User: An asparagine on one helix of my target, a DUF1617 family protein, is surrounded by heavy-chain loops in the model of my antibody Fv. How do mutations change this interface?

Target: MTKTIELQNADLVPTGNFLAGLKLKGKASRGRTKLIKLLEAKNKEYNEDREEIRDPYFLHDDKGNRVTKDNNYVLKDETKGSDLNKELADLAKEKAVIEFTEYSEKLQALYEALANYDYELSNTDALVYDLLMDELENDFEKEGK

Starting Fv: VH: DVQLQESGPSLVKPSQTLSLTCSVTGDSMRAWYLSWIRKFPGNRLEYMGYVFLSGSTYYNPSLKSRISITRDTSKNQYYLDLNSVTTEDTATYYCANLYRGYWGQGTLVTVSA VL: DIVLTQSPATLSVTPGNSVSLSCRASQSVLTALHWYQQKSHESPRLLIKYAKFRMSGIPSRFSGSGSGTDFTLSINSVETEDFGMYFCQQDFSEPVTFGGGTKLEIK

Backbone model:
Amino acid sequence: MTKTIELQNADLVPTGNFLAGLKLKGKASRGRTKLIKLLEAKNKEYNEDREEIRDPYFLHDDKGNRVTKDNNYVLKDETKGSDLNKELADLAKEKAVIEFTEYSEKLQALYEALANYDYELSNTDALVYDLLMDELENDFEKEGK
Amino acid sequence: DVQLQESGPSLVKPSQTLSLTCSVTGDSMRAWYLSWIRKFPGNRLEYMGYVFLSGSTYYNPSLKSRISITRDTSKNQYYLDLNSVTTEDTATYYCANLYRGYWGQGTLVTVSA
Amino acid sequence: DIVLTQSPATLSVTPGNSVSLSCRASQSVLTALHWYQQKSHESPRLLIKYAKFRMSGIPSRFSGSGSGTDFTLSINSVETEDFGMYFCQQDFSEPVTFGGGTKLEIK
């Protein structure tokens, strides 16, 4: 059975930072490390997708380099700025699917450590905790594999 | 409690490599998104890039051909190397975890002949 | 890159009065807009994260609002310790960018 975590692209970096700050031991700590590496890979894909969307909107010189003014890229057509913003916002909301079947035992240990986590979470960490726990509960608390 | 401290030379000659170290201390600290930021004279802040705990990096495209950010996990230290500096690289350099809002005190680096 | 434009560049205020500082983004950053204070010879201090969430230890006279492109940092009843530079920062889209700052001066 394939086991996955689905996160919006915009949540990849916050989730990585949340995980890195946790106080964990043993298998749970190894699970956290594996999940961070999976998140990093998805974040690289997200960055590449953003650039594929952005590049056609920017003005380029004769050598193919993006034109800059005051350290900012220049749009070919300033009236298209809102279209670009919408495409980037839509991409940020798309779900990245993080498959972790190979690491299921480690992520189960991580899930159990998070479920019993004894330290207070900041407001921003609590939001990420809820997102991540909802996904892990789907994989580990529901009838199935 | 987490503390970040930048160290390195305060004066670098043009065309040389600027090399800085960020030392991180604290019982609960995991240095996962350790970023380098610089502040130019005139108060302009520029994000330079980050490194994850695993060593994966992102570099600001404006610096990509000149910048290297690395980590030594056994020392809990992070390194910034900026190649081929000019006087325009004169700035105060910070290491930071931007997610947590932790910043080092900063170190002024002057590039001068 | 997303440009963050802060206004005004300088505010002069008598302690006890209230002020509002503006940050406008060149494109939507949703709520991924954060506010910093930097006093002379100090490192930046994170005040507000995600437009409106005050960090632990930050006085309640600081508050933030906005989403999308228009953001405001409010300081009710400014105290003499509040003077310094204020920056906004976004991390919605890489590279992370900062605003040019607003200098708050005490009369």

Model: That is Asn17, touched by VH Trp32, Tyr33, Tyr99 and Arg100. Numbering is sequential along each chain, and residues without a VH or VL label are the target's. All structures and binding effects here are computed and await experimental confirmation. Each trial is compared with the template, the best design so far.

User: Does VH tyrosine 99 to glutamine bind better or worse?

Model: Worse; predicted binding drops. In CDR-H3, VH Tyr99 lies against Pro14 and Asn17 and hydrogen-bonds to Asp125. The variant cannot be placed reliably, so a flexible amide seems a poor substitute for the ring.

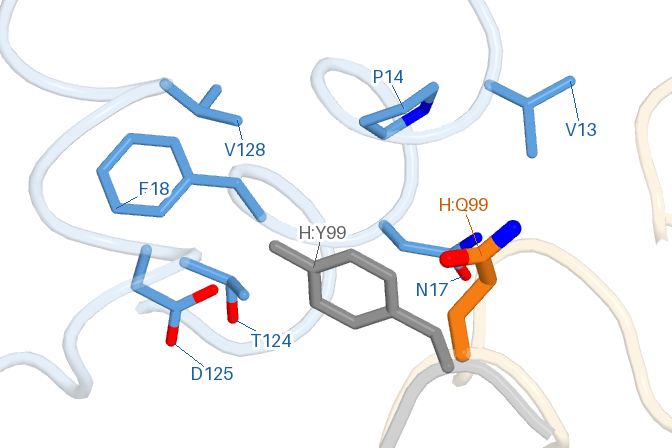
VH tyrosine 99 to glutamine near Pro14, Asn17 and Asp125, with the old side chain gray, the new one orange and target residues blue. Dashes in these pictures mark polar contacts in a single prediction; the text counts only contacts that most of the models share.

User: Would VH tyrosine 99 to phenylalanine compromise the hold?

Model: Yes, the model suggests so, and the pose is again uncertain. Phenylalanine keeps the ring but lacks the hydroxyl that can bond to Asp125. Together, these trials suggest the position needs both.

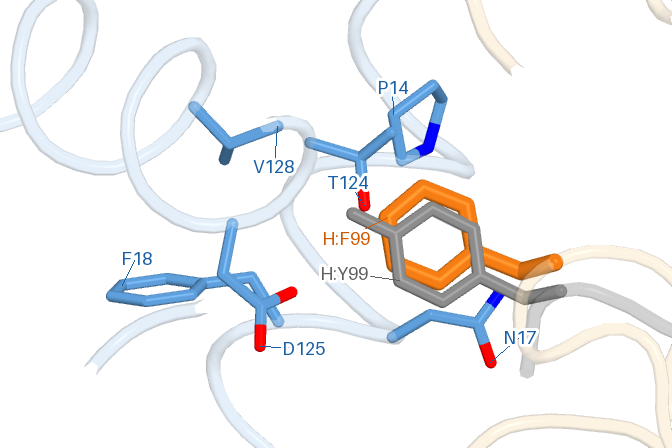
VH tyrosine 99 to phenylalanine, with Pro14, Asn17 and Asp125.

User: With VH tryptophan 32 to glutamine, does the Fv hold on as well?

Model: Yes, and far better by prediction, so this becomes the template. The CDR-H1 tryptophan rests on Asn17 and Ala20, which glutamine only grazes. Elsewhere, VH Tyr33 gains contact with Gly16 and a hydrogen bond to Glu40, and VH Tyr58 meets Asn47, while VL Glu94 loses its bonds to Arg50 and Arg54. Perhaps the large double ring keeps its neighbours from settling.

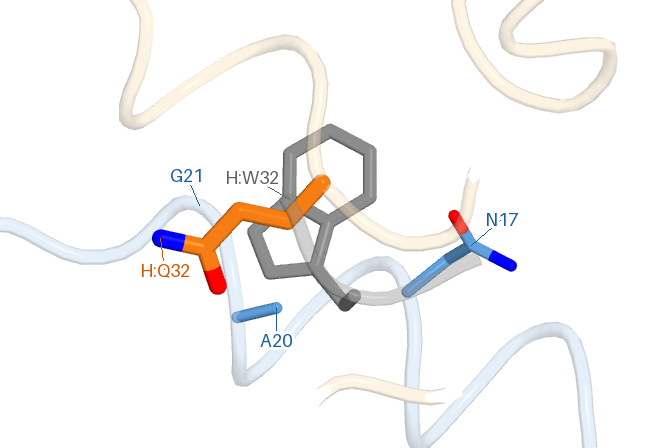
VH tryptophan 32 to glutamine, with Asn17, Ala20 and Gly21.

User: Does VH tyrosine 33 to aspartate make the association less stable?

Model: Yes, much less stable in the model. The tyrosine covers Gly16, Asn17, Ala20 and Ile36 and bonds to Glu40, whereas aspartate reaches only Asn17, with a hydrogen bond. VH Asn97 also loses its bond to Asn17. The likely cost is leaving that largely nonpolar patch uncovered.

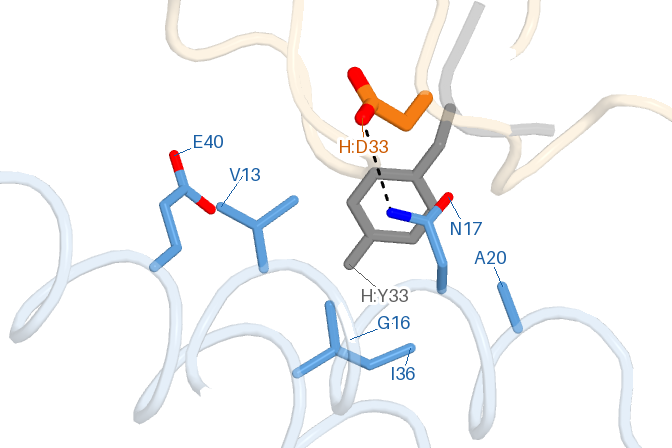
VH tyrosine 33 to aspartate, with Gly16, Asn17, Ala20, Ile36 and Glu40.

User: Is VH arginine 30 to asparagine a gain or a loss?

Model: A large predicted loss. Both side chains merely brush Gly21, so direct contacts do not explain it. The hydrogen bonds from VH Tyr33 to Glu40 and VH Asn97 to Asn17 disappear, hinting at an indirect effect on the loops.

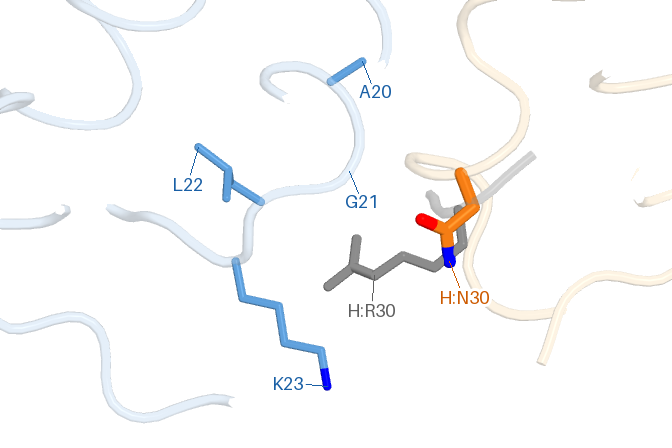
VH arginine 30 to asparagine, with Ala20, Gly21 and Lys23.

User: Is binding better or worse with VH phenylalanine 52 to glutamine, VH tyrosine 58 to glutamine and VL lysine 49 to tyrosine together?

Model: Far worse, the prediction says. In the template, VH Phe52 sits against Glu40 and Asn43, VH Tyr58 against Asn47, and framework VL Lys49 against Thr124. No dependable pose emerges for the variant. Removing two CDR-H2 rings may cost packing, but no single mutation can be blamed.

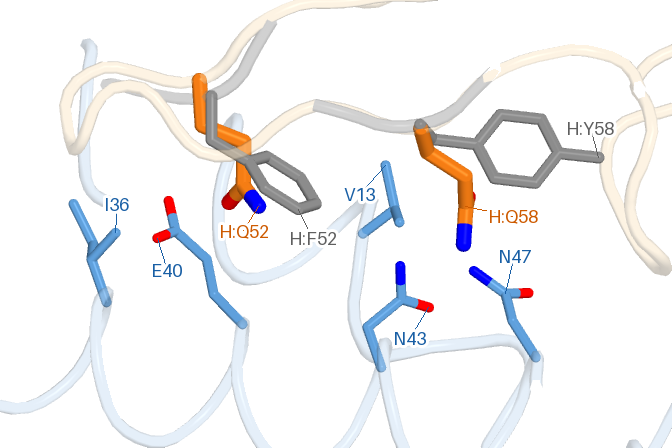
VH phenylalanine 52 to glutamine and VH tyrosine 58 to glutamine, laid onto the earlier pose near Glu40, Asn43 and Asn47.

User: Would VH leucine 53 to tyrosine compromise the hold?

Model: Yes, severely, according to the model. This CDR-H2 leucine makes a hydrophobic contact with Ile36. With tyrosine the complex has no trustworthy arrangement; the longer, rigid ring may not fit there.

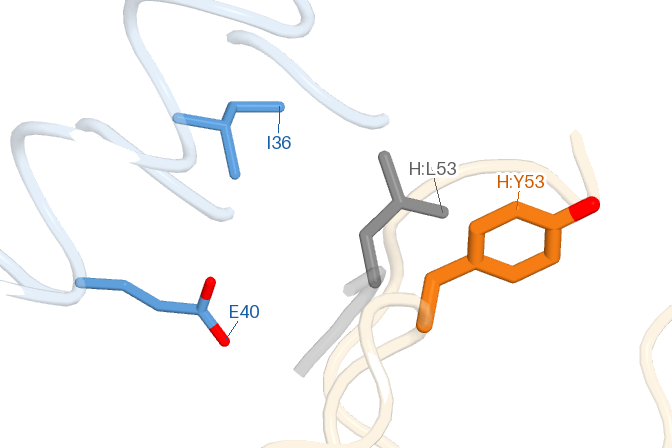
VH leucine 53 to tyrosine, with Ile36 and Glu40.

User: Does the VH tyrosine 58 to phenylalanine variant hold on as well?

Model: No, it is expected to hold less well. Either ring touches Asn47, but VH Tyr99 loses contact with Phe18 and Val128, while VH Ser54 gains a backbone hydrogen bond to Glu40. The hydroxyl seems useful, though the contacts do not show why.

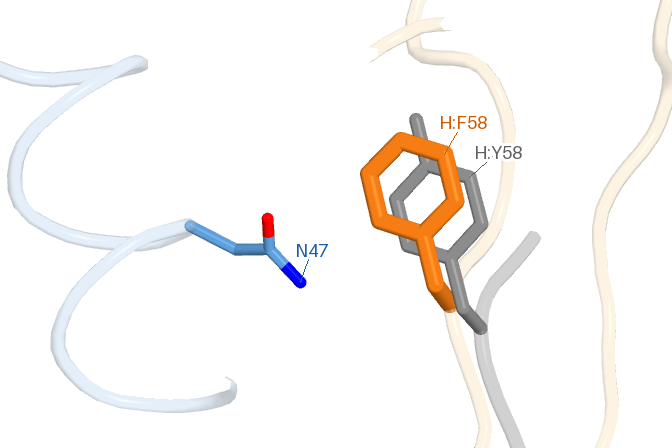
VH tyrosine 58 to phenylalanine, with Asn47.

User: Does VH leucine 53 to valine destabilize the association?

Model: Yes, the computed stability falls sharply. Valine has no lasting contact with the target. VH Phe52 moves onto Ile36, but VH Tyr33 loses its bond to Glu40. With tyrosine also disfavored, leucine's size and shape apparently suit this spot.

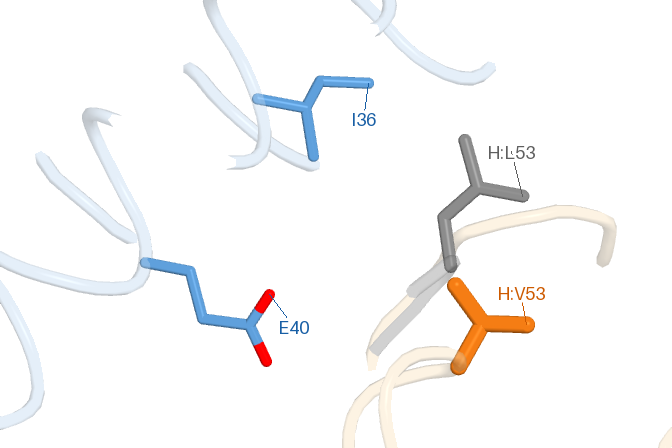
VH leucine 53 to valine, with Ile36 and Glu40.

User: Are VH alanine 31 to valine, glutamine 32 to tyrosine and tyrosine 33 to aspartate together a gain or a loss?

Model: A predicted gain, and all three enter the template. VH position 31 makes no consistent contact either way. VH Tyr32 spreads across Gly16, Asn17, Ala20, Ile36 and Glu40, the patch VH Tyr33 vacates, and VH Asp33 hydrogen-bonds to Asn17. Since that aspartate alone is strongly unfavorable, the relocated ring plausibly compensates, although the mutations' shares cannot be separated.

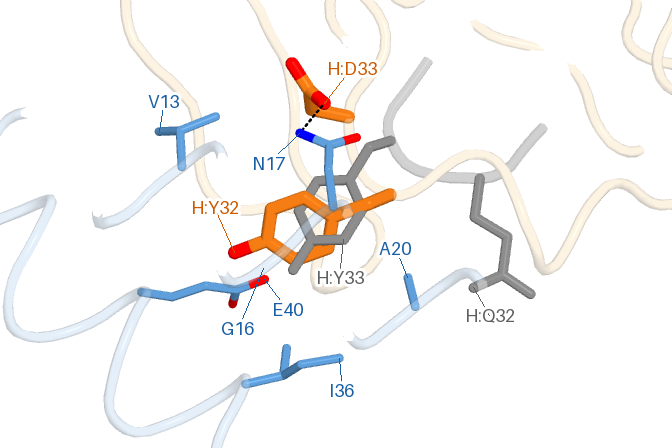
VH glutamine 32 to tyrosine and tyrosine 33 to aspartate, with Gly16, Asn17, Ala20, Ile36 and Glu40.

User: Does VL proline 95 to leucine bind better or worse?

Model: Better; modelled binding improves, and the template takes this mutation. The CDR-L3 proline skims Arg50 and Arg54, and leucine has no stable contact. However, VL Ser28 and Phe92 gain backbone hydrogen bonds to Asn85 and Arg50 respectively, and VL Leu30 meets Ala89. Some VH contacts go, including VH Tyr32 with Ala20. Removing proline's constraint may let the light chain sit more closely.

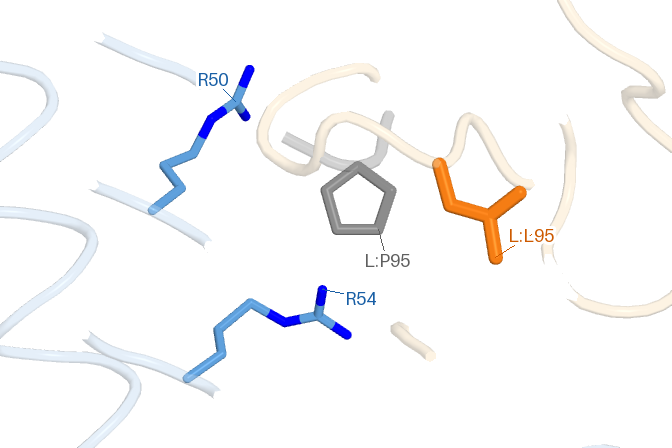
VL proline 95 to leucine, with Arg50 and Arg54.

User: Would VH tyrosine 32 to aspartate compromise the hold?

Model: Yes, greatly, by prediction. The tyrosine now spans Val13, Gly16, Asn17, Ile36 and Glu40, and the variant has no convincing pose. A short acid probably cannot cover this surface and may repel Glu40.

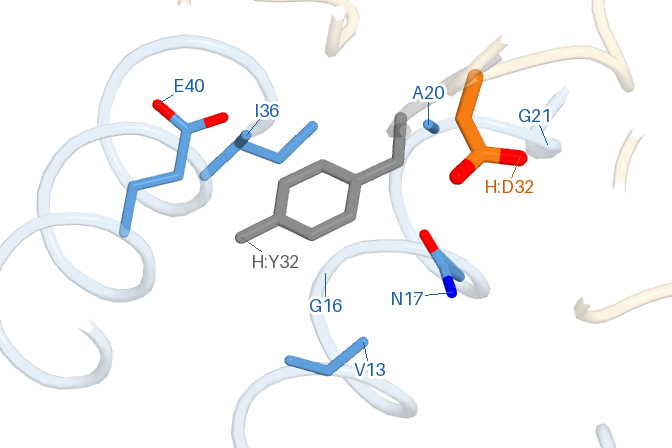
VH tyrosine 32 to aspartate, with Val13, Gly16, Asn17, Ile36 and Glu40.

User: Does VH tyrosine 32 to lysine hold on as well?

Model: No, far less well in the model, with the pose unresolved. Lysine could in principle pair with Glu40, but offers no flat face for Gly16 and Ile36. With both charges disfavored, coverage seems to matter more.

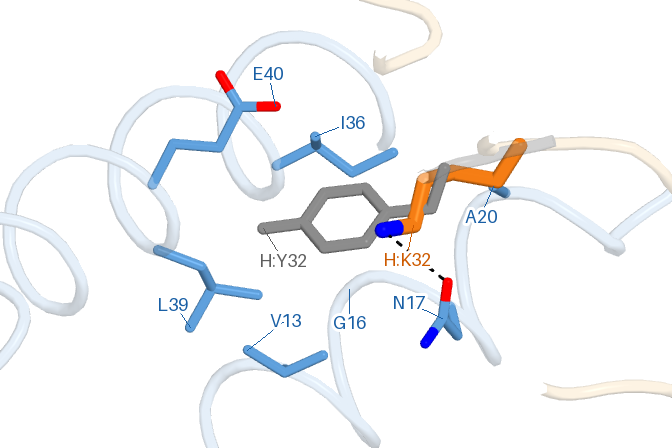
VH tyrosine 32 to lysine, with Val13, Gly16, Asn17, Ile36 and Glu40.

User: Do VH tyrosine 32 to arginine, tyrosine 99 to serine and arginine 100 to lysine together make the association less stable?

Model: Yes, predicted stability drops steeply, and the placement is unreliable. Both tyrosine rings go, along with VH Arg100, which bonds to the Asn17 backbone and forms a salt bridge with Asp125. Lysine keeps the charge but may not bridge both. The individual effects remain unknown.

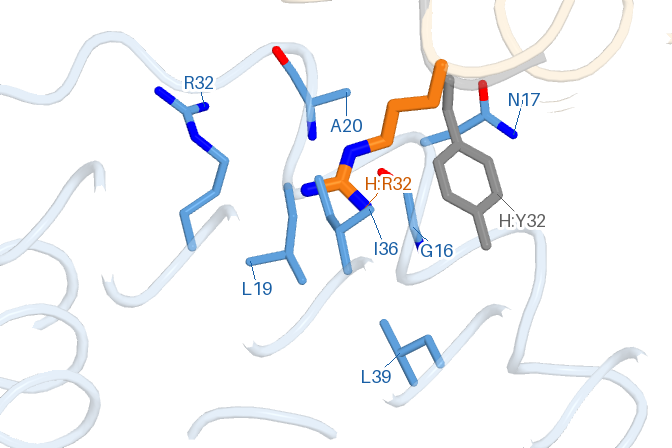
VH tyrosine 32 to arginine, laid onto the earlier pose near Gly16, Asn17 and Ile36.

User: Which design is best overall, and what does this target want?

Model: The best carries VH Val31, Tyr32 and Asp33 with VL Leu95. Its interface is confidently modelled, and its predicted binding is far better than the start's.

Final Fv: VH: DVQLQESGPSLVKPSQTLSLTCSVTGDSMRVYDLSWIRKFPGNRLEYMGYVFLSGSTYYNPSLKSRISITRDTSKNQYYLDLNSVTTEDTATYYCANLYRGYWGQGTLVTVSA VL: DIVLTQSPATLSVTPGNSVSLSCRASQSVLTALHWYQQKSHESPRLLIKYAKFRMSGIPSRFSGSGSGTDFTLSINSVETEDFGMYFCQQDFSELVTFGGGTKLEIK

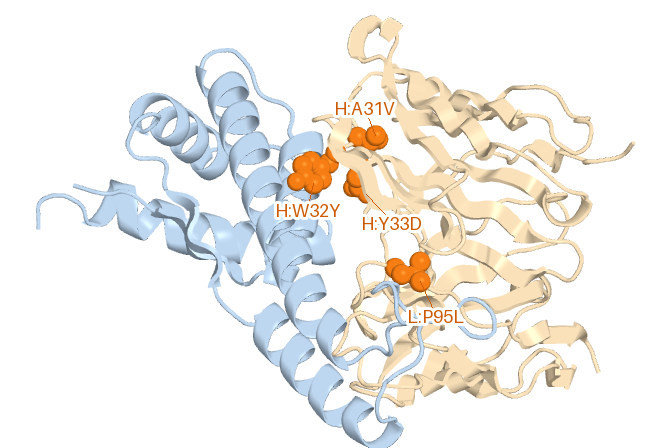
The final complex, with the target pale blue, the binder pale orange and side chains that differ from the start as orange spheres.

The predictions favor surrounding Asn17 with hydrogen-bonding partners, here VH Asp33, Asn97 and Arg100, and meeting Asp125 with VH Tyr99 and Arg100. They favor a CDR-H1 tyrosine over Gly16 and Ile36, at VH 33 or, in the best design, VH 32. VH Phe52 and Ser54 add packing and a hydrogen bond at Glu40, while VL Leu30 and Phe92 supply hydrophobic contact around Ala89.

They also favor keeping VH Arg30, Leu53 and Tyr58, though none is a steady contact in the final model. They argue against the starting tryptophan or a charged residue at VH 32, aspartate at VH 33 without a neighbouring ring, and removing the hydroxyl of VH Tyr99.